Engineer: The target is an IPExxxVDY family protein from a Flavobacteriaceae bacterium.

Target sequence: MPVLTLEMPADYALVGIHSSEEDYRLAFLFNQVLKASFVLSKTSLDFKNKTVQFPIFEWENEADYCCQYLIGNKQITNTEQSDGYDLFSGNINTINYLIPEKKKIDFFLKIEGDICDKDLNDFVARINQIPQVVSAYLIDTNTIKSTKNLIF

Starting minibinder sequence: SNMTFEEMLEKVIEVLKVVKKEKISDNEYKLYKEDGSTAVLMKGDNGVFLHLKTPEGRRLFIQKGKEEILEELQQ

In silico complex, binder last:
Amino acid sequence: MPVLTLEMPADYALVGIHSSEEDYRLAFLFNQVLKASFVLSKTSLDFKNKTVQFPIFEWENEADYCCQYLIGNKQITNTEQSDGYDLFSGNINTINYLIPEKKKIDFFLKIEGDICDKDLNDFVARINQIPQVVSAYLIDTNTIKSTKNLIF
Amino acid sequence: SNMTFEEMLEKVIEVLKVVKKEKISDNEYKLYKEDGSTAVLMKGDNGVFLHLKTPEGRRLFIQKGKEEILEELQQ
Repeated sequence: MPVLTLEMPADYALVGIHSSEEDYRLAFLFNQVLKASFVLSKTSLDFKNKTVQFPIFEWENEADYCCQYLIGNKQITNTEQSDGYDLFSGNINTINYLIPEKKKIDFFLKIEGDICDKDLNDFVARINQIPQVVSAYLIDTNTIKSTKNLIF
Repeated sequence: SNMTFEEMLEKVIEVLKVVKKEKISDNEYKLYKEDGSTAVLMKGDNGVFLHLKTPEGRRLFIQKGKEEILEELQQ
């Protein structure tokens, strides 16, 4: 067991993205504009006994020794609900957030691997030049309370 | 490949048994199957992009050459 006097640095960078595009369209745009190779992962992030699933688009870039994951922050589930004491019954749409404290963010891009600050900032700048991206910015991971939801 | 995007579209329509197509642009079509599945076919710089989603939520996302996509769809 190593003994450290300082907290270990984060193992990944996190980019928040504001865009009204659907996830597969954003992945396509990244592949076109950034020359990325995102594919739909066979795995998803599953919650609430697999009733809520967040699809993952992933790009394993061995040449640059990094992996990138694109994940939507919002999933809507429809549940039929009936209560014996309520006068109403019907379908309820529930909005589920991957990171509930960041509800305004539409997508997260998680970047793992060896990337220097300059290259990371340049990459985010290229993302911001995509017309369908309203904004993209690095998130201070210390502001994320739901960090366990990003372990996959 | 000598196949045009429009020729690719017609082959995709045949293979998937598409019942309705909607032209979004010269580079993009939305396709509908009788079972409620939907697909989007888009022309890219170096190939074609296909996204297919079934009513159950199963998804296929492919960005490859035209022949490669057709081979994969016939599986």

Analyst: Every structure and binding outcome here comes from computation, with nothing measured.

Engineer: In the first trial, is the binder improved by K43N?

Analyst: It appears not; predicted binding worsens. The binder's Lys43, on strand 3, only grazes the target's Phe28, and asparagine makes no lasting contact. So small a loss explains little, though asparagine is generally less comfortable in a strand. The starting design remains the parent, the best so far.

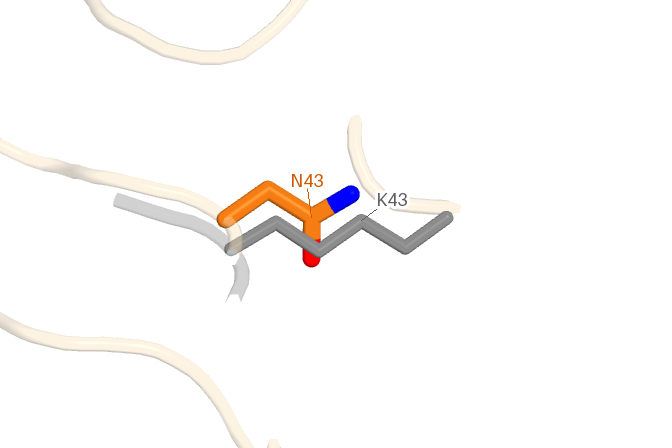
K43N, with no target residue near enough to draw; close-ups show old side chains in gray, new ones in orange and target residues in blue. In every panel, a dashed line is a polar contact in that particular model; the description keeps to bonds found in a majority of the models.

Engineer: How does R59M/F61L look for binding?

Analyst: Poor; predicted binding deteriorates sharply. Both positions lie on binder strand 5. Arg59 forms a salt bridge with the target's Asp23, while Phe61 nestles against the target's Tyr24, Ala27, Val39, Leu40 and Phe57. Methionine merely brushes Leu40, and leucine holds no steady contact. A charge pair and a hydrophobic anchor vanish together, so this trial cannot apportion the blame.

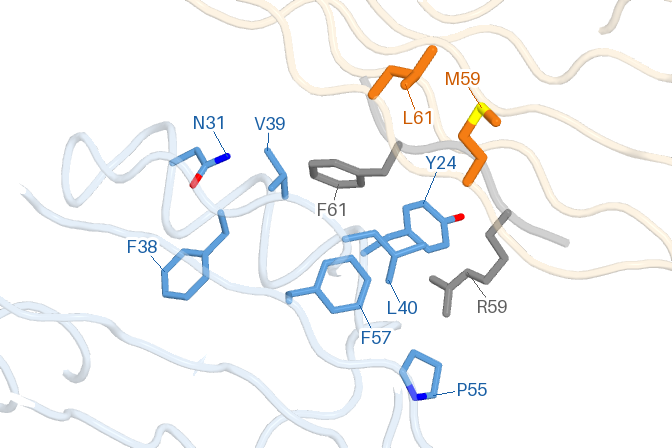
R59M/F61L, with target residues including Tyr24, Val39, Leu40 and Phe57.

Engineer: After R59K alone, does the binder bind more or less avidly?

Analyst: Much less avidly, the prediction suggests. Lysine keeps the charge but loses the bridge to the target's Asp23. The pose shifts: the binder's Arg58 takes over Asp23, its Leu60 meets Leu40 and Phe57, and its Phe61 leaves Tyr24, Ala27 and Phe57. Arginine's reach and broad hydrogen-bonding head may matter as much as its charge.

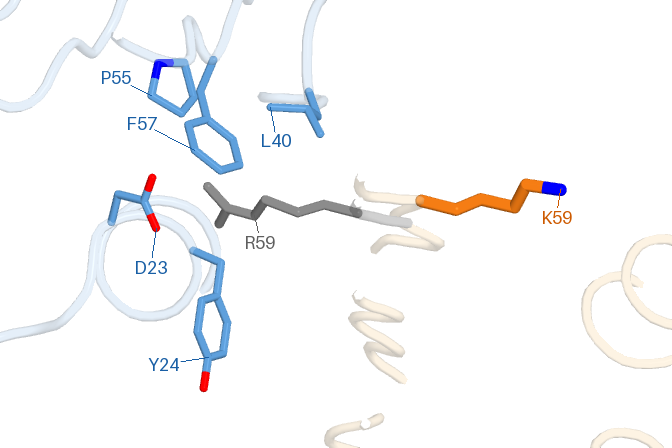
R59K, with the target's Asp23, Tyr24, Leu40, Pro55 and Phe57.

Engineer: How would you characterise the impact of M42R/R59E on the bound state?

Analyst: The modelled bound state is greatly destabilised, and no reliable pose emerges. In the parent, Met42 on strand 3 rests on the target's Phe28. Arginine would bring a charge to that greasy contact, and glutamate at 59 would face the like-charged target Asp23. Either could hurt, but that is inference.

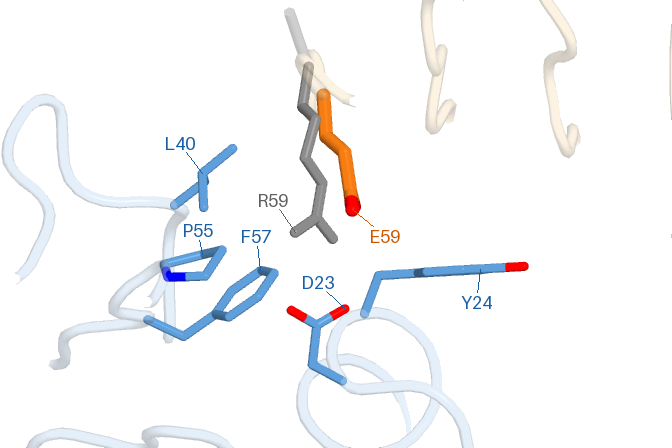
R59E laid onto the parent's pose, with target residues including Asp23 and Tyr24.

Engineer: Is binding better after F61Y, or not?

Analyst: Not. It's predicted to be far worse. Tyrosine keeps the target's Leu40 and Phe57 and adds Pro55, but gives up Tyr24, Ala27 and Val39. The binder's Asp45 also loses a salt bridge with the target's Lys35. The extra hydroxyl may be hard to accommodate in this largely nonpolar patch.

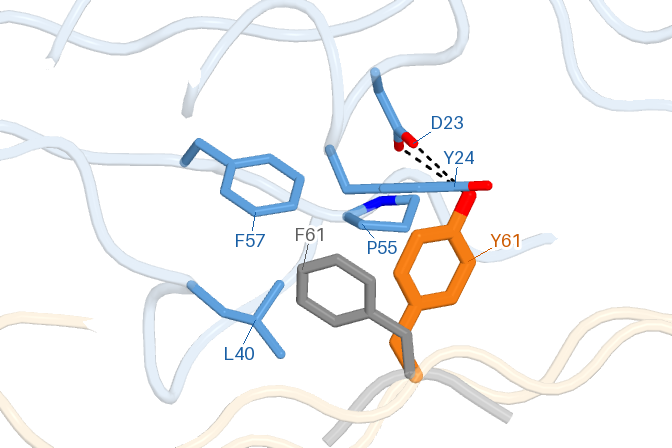
F61Y, with the old binder laid onto the new pose, beside target residues including Tyr24, Leu40, Pro55 and Phe57.

Engineer: Is the binder improved by R59V?

Analyst: It appears not; predicted binding worsens greatly, with no dependable docking arrangement. Valine suits a strand, but it is short and uncharged and cannot replace the bridge to the target's Asp23. Together with the lysine result, this suggests a need for arginine itself.

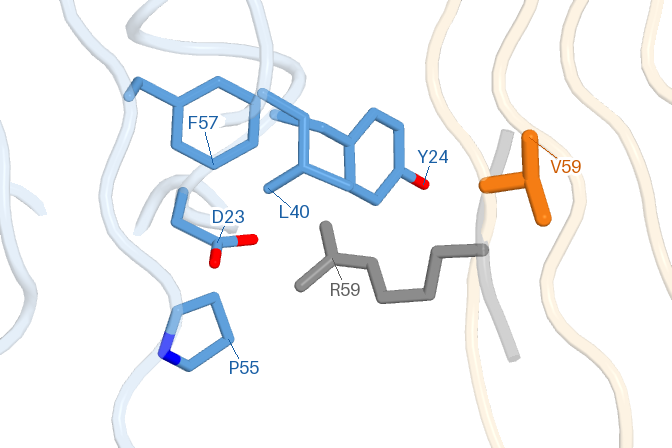
R59V, with target residues including Asp23, Tyr24 and Leu40.

Engineer: How does F61N look for binding?

Analyst: Poor; computed binding deteriorates. Of the target residues that the binder's Phe61 touches, asparagine retains only Leu40. A small polar amide presumably cannot cover the patch as a nonpolar ring does, although the contacts don't explain why it costs less than tyrosine.

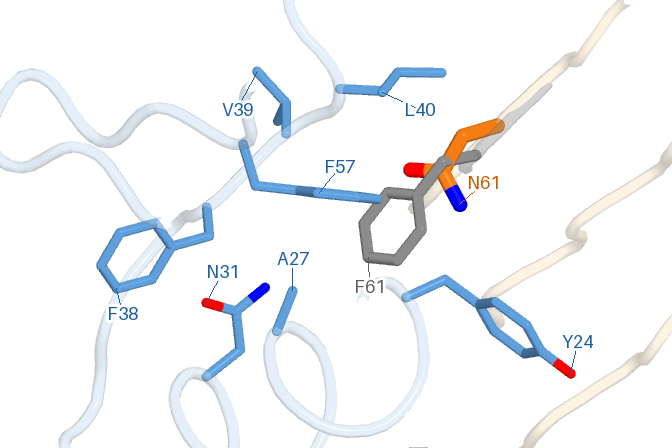
F61N, with target residues including Tyr24, Ala27, Val39, Leu40 and Phe57.

Engineer: After M42L, does the binder bind more or less avidly?

Analyst: Apparently neither; predicted binding looks about the same. Leucine lies against the target's Phe28 as methionine does, suggesting that either hydrophobic side chain will serve. The bridge from binder Asp45 to target Lys35 disappears at no evident cost, so it seems dispensable. The parent keeps Met42.

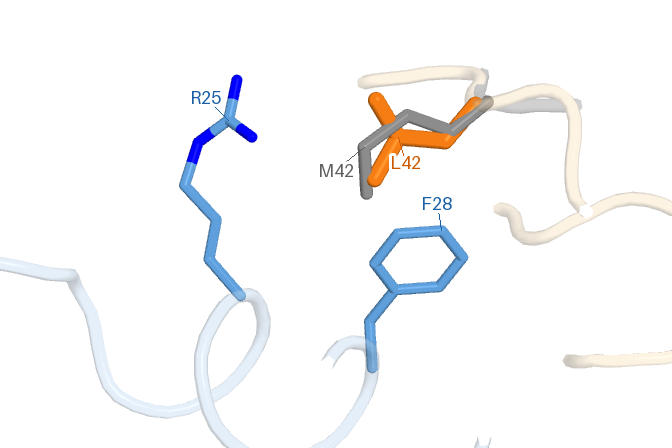
M42L, with the target's Arg25 and Phe28.

Engineer: How would you characterise the impact of G47Q on the bound state?

Analyst: The modelled bound state is stabilised, and this becomes the parent. Neither glycine nor glutamine at this binder loop position holds a contact with the target, but other residues adjust. The binder's Met42 reaches the target's Arg25, and its Gln63 trades a hydrogen bond with Asn31 for one with the Phe38 backbone, plus packing on Val39. The binder's Phe61 lets go of Ala27. Replacing a flexible glycine may steady the loop and the adjoining strands.

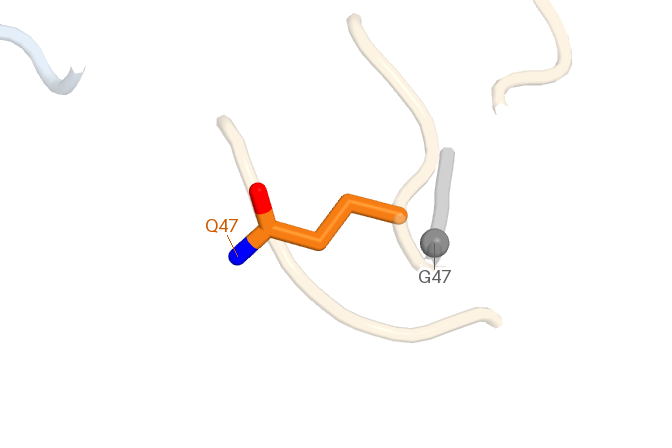
G47Q, with the old binder laid onto the new pose and no target residue close enough to draw.

Engineer: Is binding better after K53E, or not?

Analyst: Not. It's predicted to be worse. Lys53, on binder strand 4, lightly touches the target's Glu22, and glutamate makes no steady contact. The target's Glu22 and Asp23 make this neighbourhood acidic, so reversing the charge plausibly turns a loose attraction into repulsion.

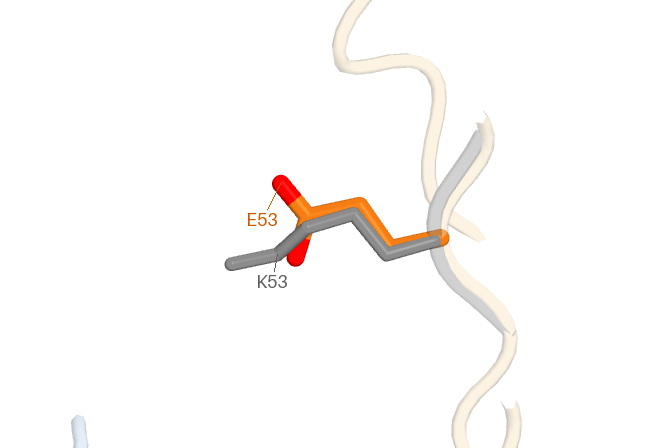
K53E, with the old binder laid onto the new pose and no target residue within drawing range.

Engineer: Is the binder improved by L50V?

Analyst: It appears not; predicted binding worsens. Neither side chain at this strand 4 position engages the target. The binder's Gln63 returns to the target's Asn31, abandoning the Phe38 backbone and Val39. The smaller valine may support the binder's sheet less well, but the contacts don't establish a cause.

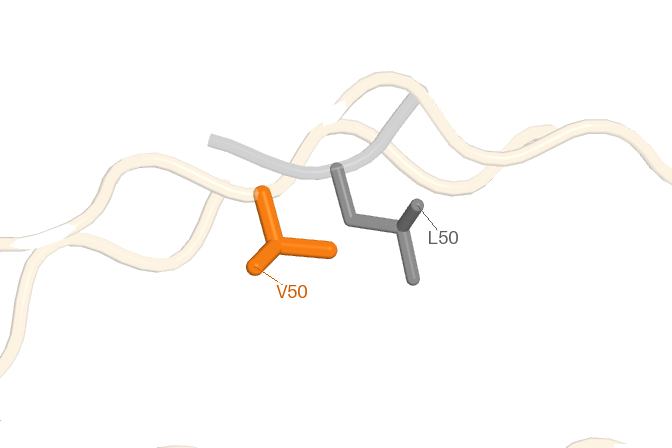
L50V, with no target residue near enough to show.

Engineer: How does H51R look for binding?

Analyst: Poor; modelled binding deteriorates badly. His51, on binder strand 4, leans on the target's Tyr24. Arginine keeps that contact and adds a salt bridge to the target's Glu22, while the binder's Gln63 gains a hydrogen bond to the Leu40 backbone. These gains leave the decline unexplained, and show that extra contacts need not mean a better design.

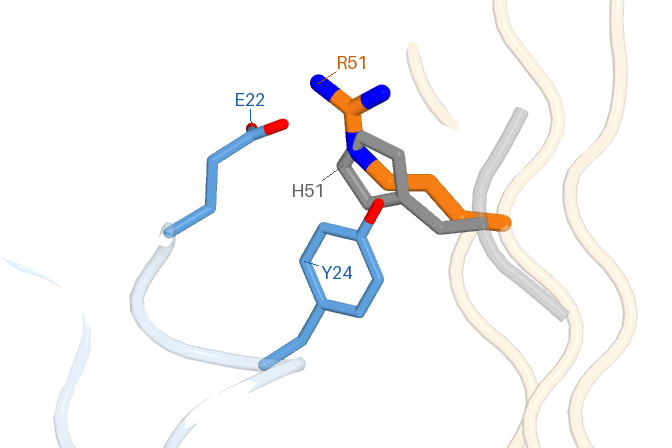
H51R, with the target's Glu22 and Tyr24.

Engineer: After H51F, does the binder bind more or less avidly?

Analyst: Far less avidly, by prediction. Phenylalanine also touches the target's Tyr24, but the surroundings rearrange. The binder's Phe49 gains Tyr24 as its Met42 loses it, and its Phe61 picks up Ala27 and Val39. The links from binder Asp45 to target Lys35 and binder Gln63 to the Phe38 backbone break. An aromatic ring alone seems insufficient to replace histidine.

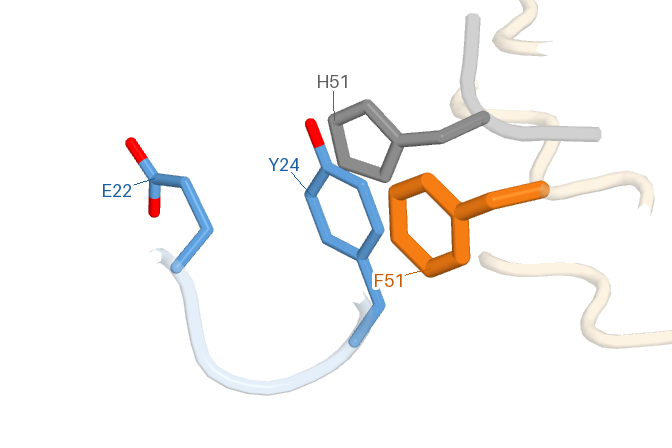
H51F, beside the target's Glu22 and Tyr24.

Engineer: How would you characterise the impact of T38I/I69V on the bound state?

Analyst: The computed bound state is stabilised, and both swaps enter the parent. Binder position 38 is on strand 3 and position 69 on helix 2, and neither has a steady target contact before or after. Better packing within the binder is conceivable, but the contacts offer no explanation, and neither swap can be credited alone.

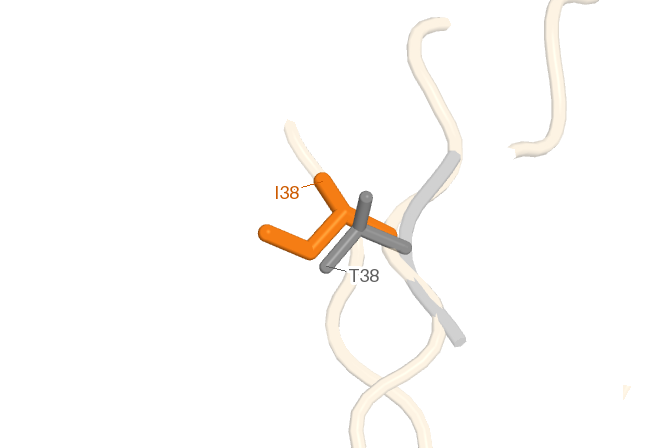
T38I, with no target residue close enough to appear.

Engineer: Is binding better after H51Q, or not?

Analyst: Not. It's predicted to be much worse. Glutamine still touches the target's Tyr24, but the pose shifts much as with R59K. The binder's Arg58 replaces Arg59 at the target's Asp23, its Leu60 meets Leu40 and Phe57, and its Phe61 leaves Tyr24 and Phe57. Arginine, phenylalanine and glutamine all reach Tyr24 yet fare badly, so histidine's particular combination of compact ring and polarity is probably what fits.

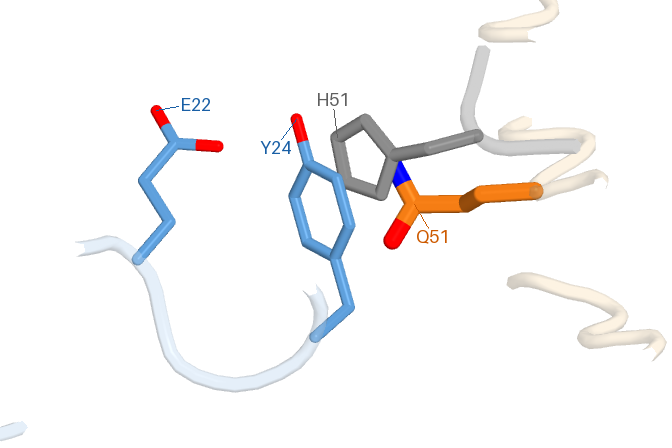
H51Q, with the target's Glu22 and Tyr24.

Engineer: Is the binder improved by F49M?

Analyst: It appears so; predicted binding improves, and Met49 joins the parent. On binder strand 4, methionine contacts the target's Tyr24 and Phe28 just as phenylalanine does, and the binder's Gln63 gains a hydrogen bond to the Phe28 backbone. A flexible hydrophobic chain may settle against those two rings more easily than another rigid ring can.

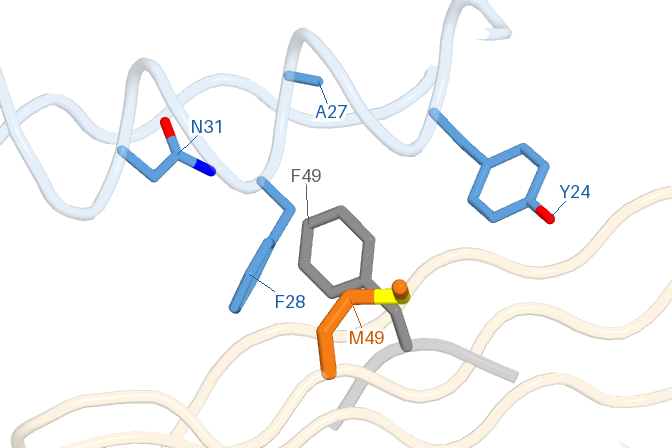
F49M, with the target's Tyr24, Ala27, Phe28 and Asn31.

Engineer: How does G44Q/F61Y look for binding?

Analyst: Poor; predicted binding deteriorates. The binder's loop residue Gly44 hardly reaches the target's Phe28 and Gln32, whereas glutamine packs against both. Tyrosine at 61 keeps the target's Tyr24 and Phe57, drops Ala27 and adds Val39 and Leu40, and the binder's Arg59 gains Pro55. However, backbone hydrogen bonds are lost between binder Asp45 and target Gln32, and between binder Gln63 and target Phe28. F61Y is suspect because it fares poorly alone in an earlier parent, but the effect of G44Q is unresolved.

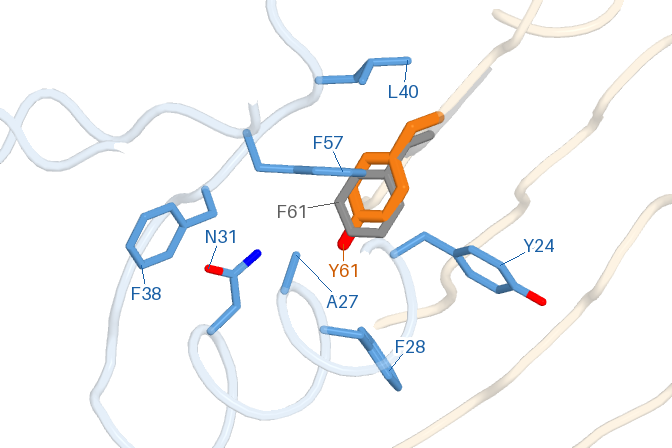
F61Y, with target residues including Tyr24, Ala27, Leu40 and Phe57.

Engineer: After D45N/Q63R, does the binder bind more or less avidly?

Analyst: Much less avidly, the model suggests. Asparagine preserves the binder loop's backbone hydrogen bond to the target's Gln32. On strand 5, Gln63 packs against the target's Phe28 and Asn31 and hydrogen-bonds to both, and arginine loses all of this. The pose shifts again: binder Arg58 displaces Arg59 at Asp23, Leu60 meets the target's Leu40 and Phe57, and Phe61 leaves Tyr24 and Ala27. The contacts point towards Q63R, though neither swap is tested alone.

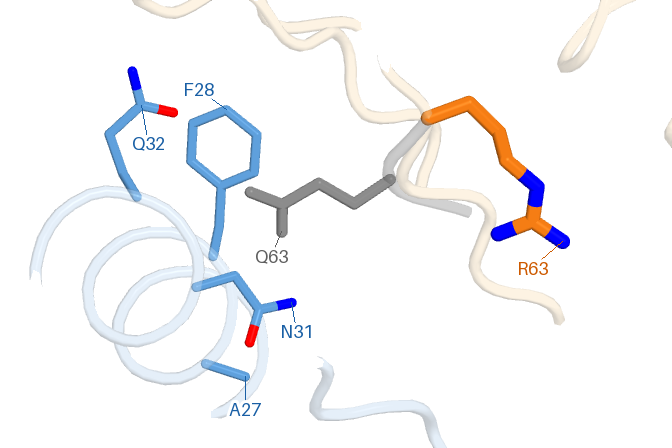
Q63R, with the target's Ala27, Phe28, Asn31 and Gln32.

Engineer: Which design comes out best overall?

Analyst: The one carrying T38I/G47Q/F49M/I69V. It is predicted to bind far better than the start, with a confidently modelled interface.

Final sequence: SNMTFEEMLEKVIEVLKVVKKEKISDNEYKLYKEDGSIAVLMKGDNQVMLHLKTPEGRRLFIQKGKEEVLEELQQ

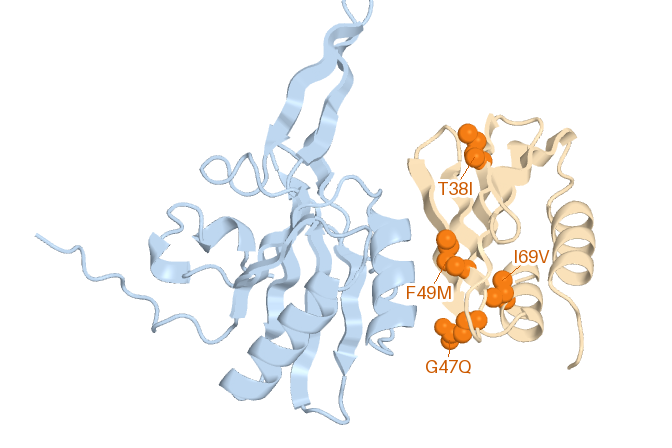
The final complex, with the target in pale blue, the binder in pale orange and side chains that differ from the start as orange spheres.

Engineer: What does this target want from a binder?

Analyst: The predictions favor a sheet laid against the target's helical stretch around Tyr24 and Phe28. On the binder, that means Arg59 paired with Asp23, Phe61 against Tyr24, Ala27 and Phe57, and His51 beside Tyr24. Position 49 prefers flexible methionine to phenylalanine, and 42 accepts methionine or leucine against Phe28. Gln63 supplies hydrogen bonds to Asn31 and the Phe28 backbone. Binder Val40 on Tyr24, Glu28 paired with Arg25 and the Asp45 backbone bond to Gln32 complete the modelled interface, though their importance is not isolated.

Away from direct contact, the predictions favor Gln47 and the Ile38/Val69 pair, along with keeping Lys43 and Leu50. They argue against negative charge at 53 and against replacing His51, Arg59 or Phe61, even with similar side chains or ones that add contacts.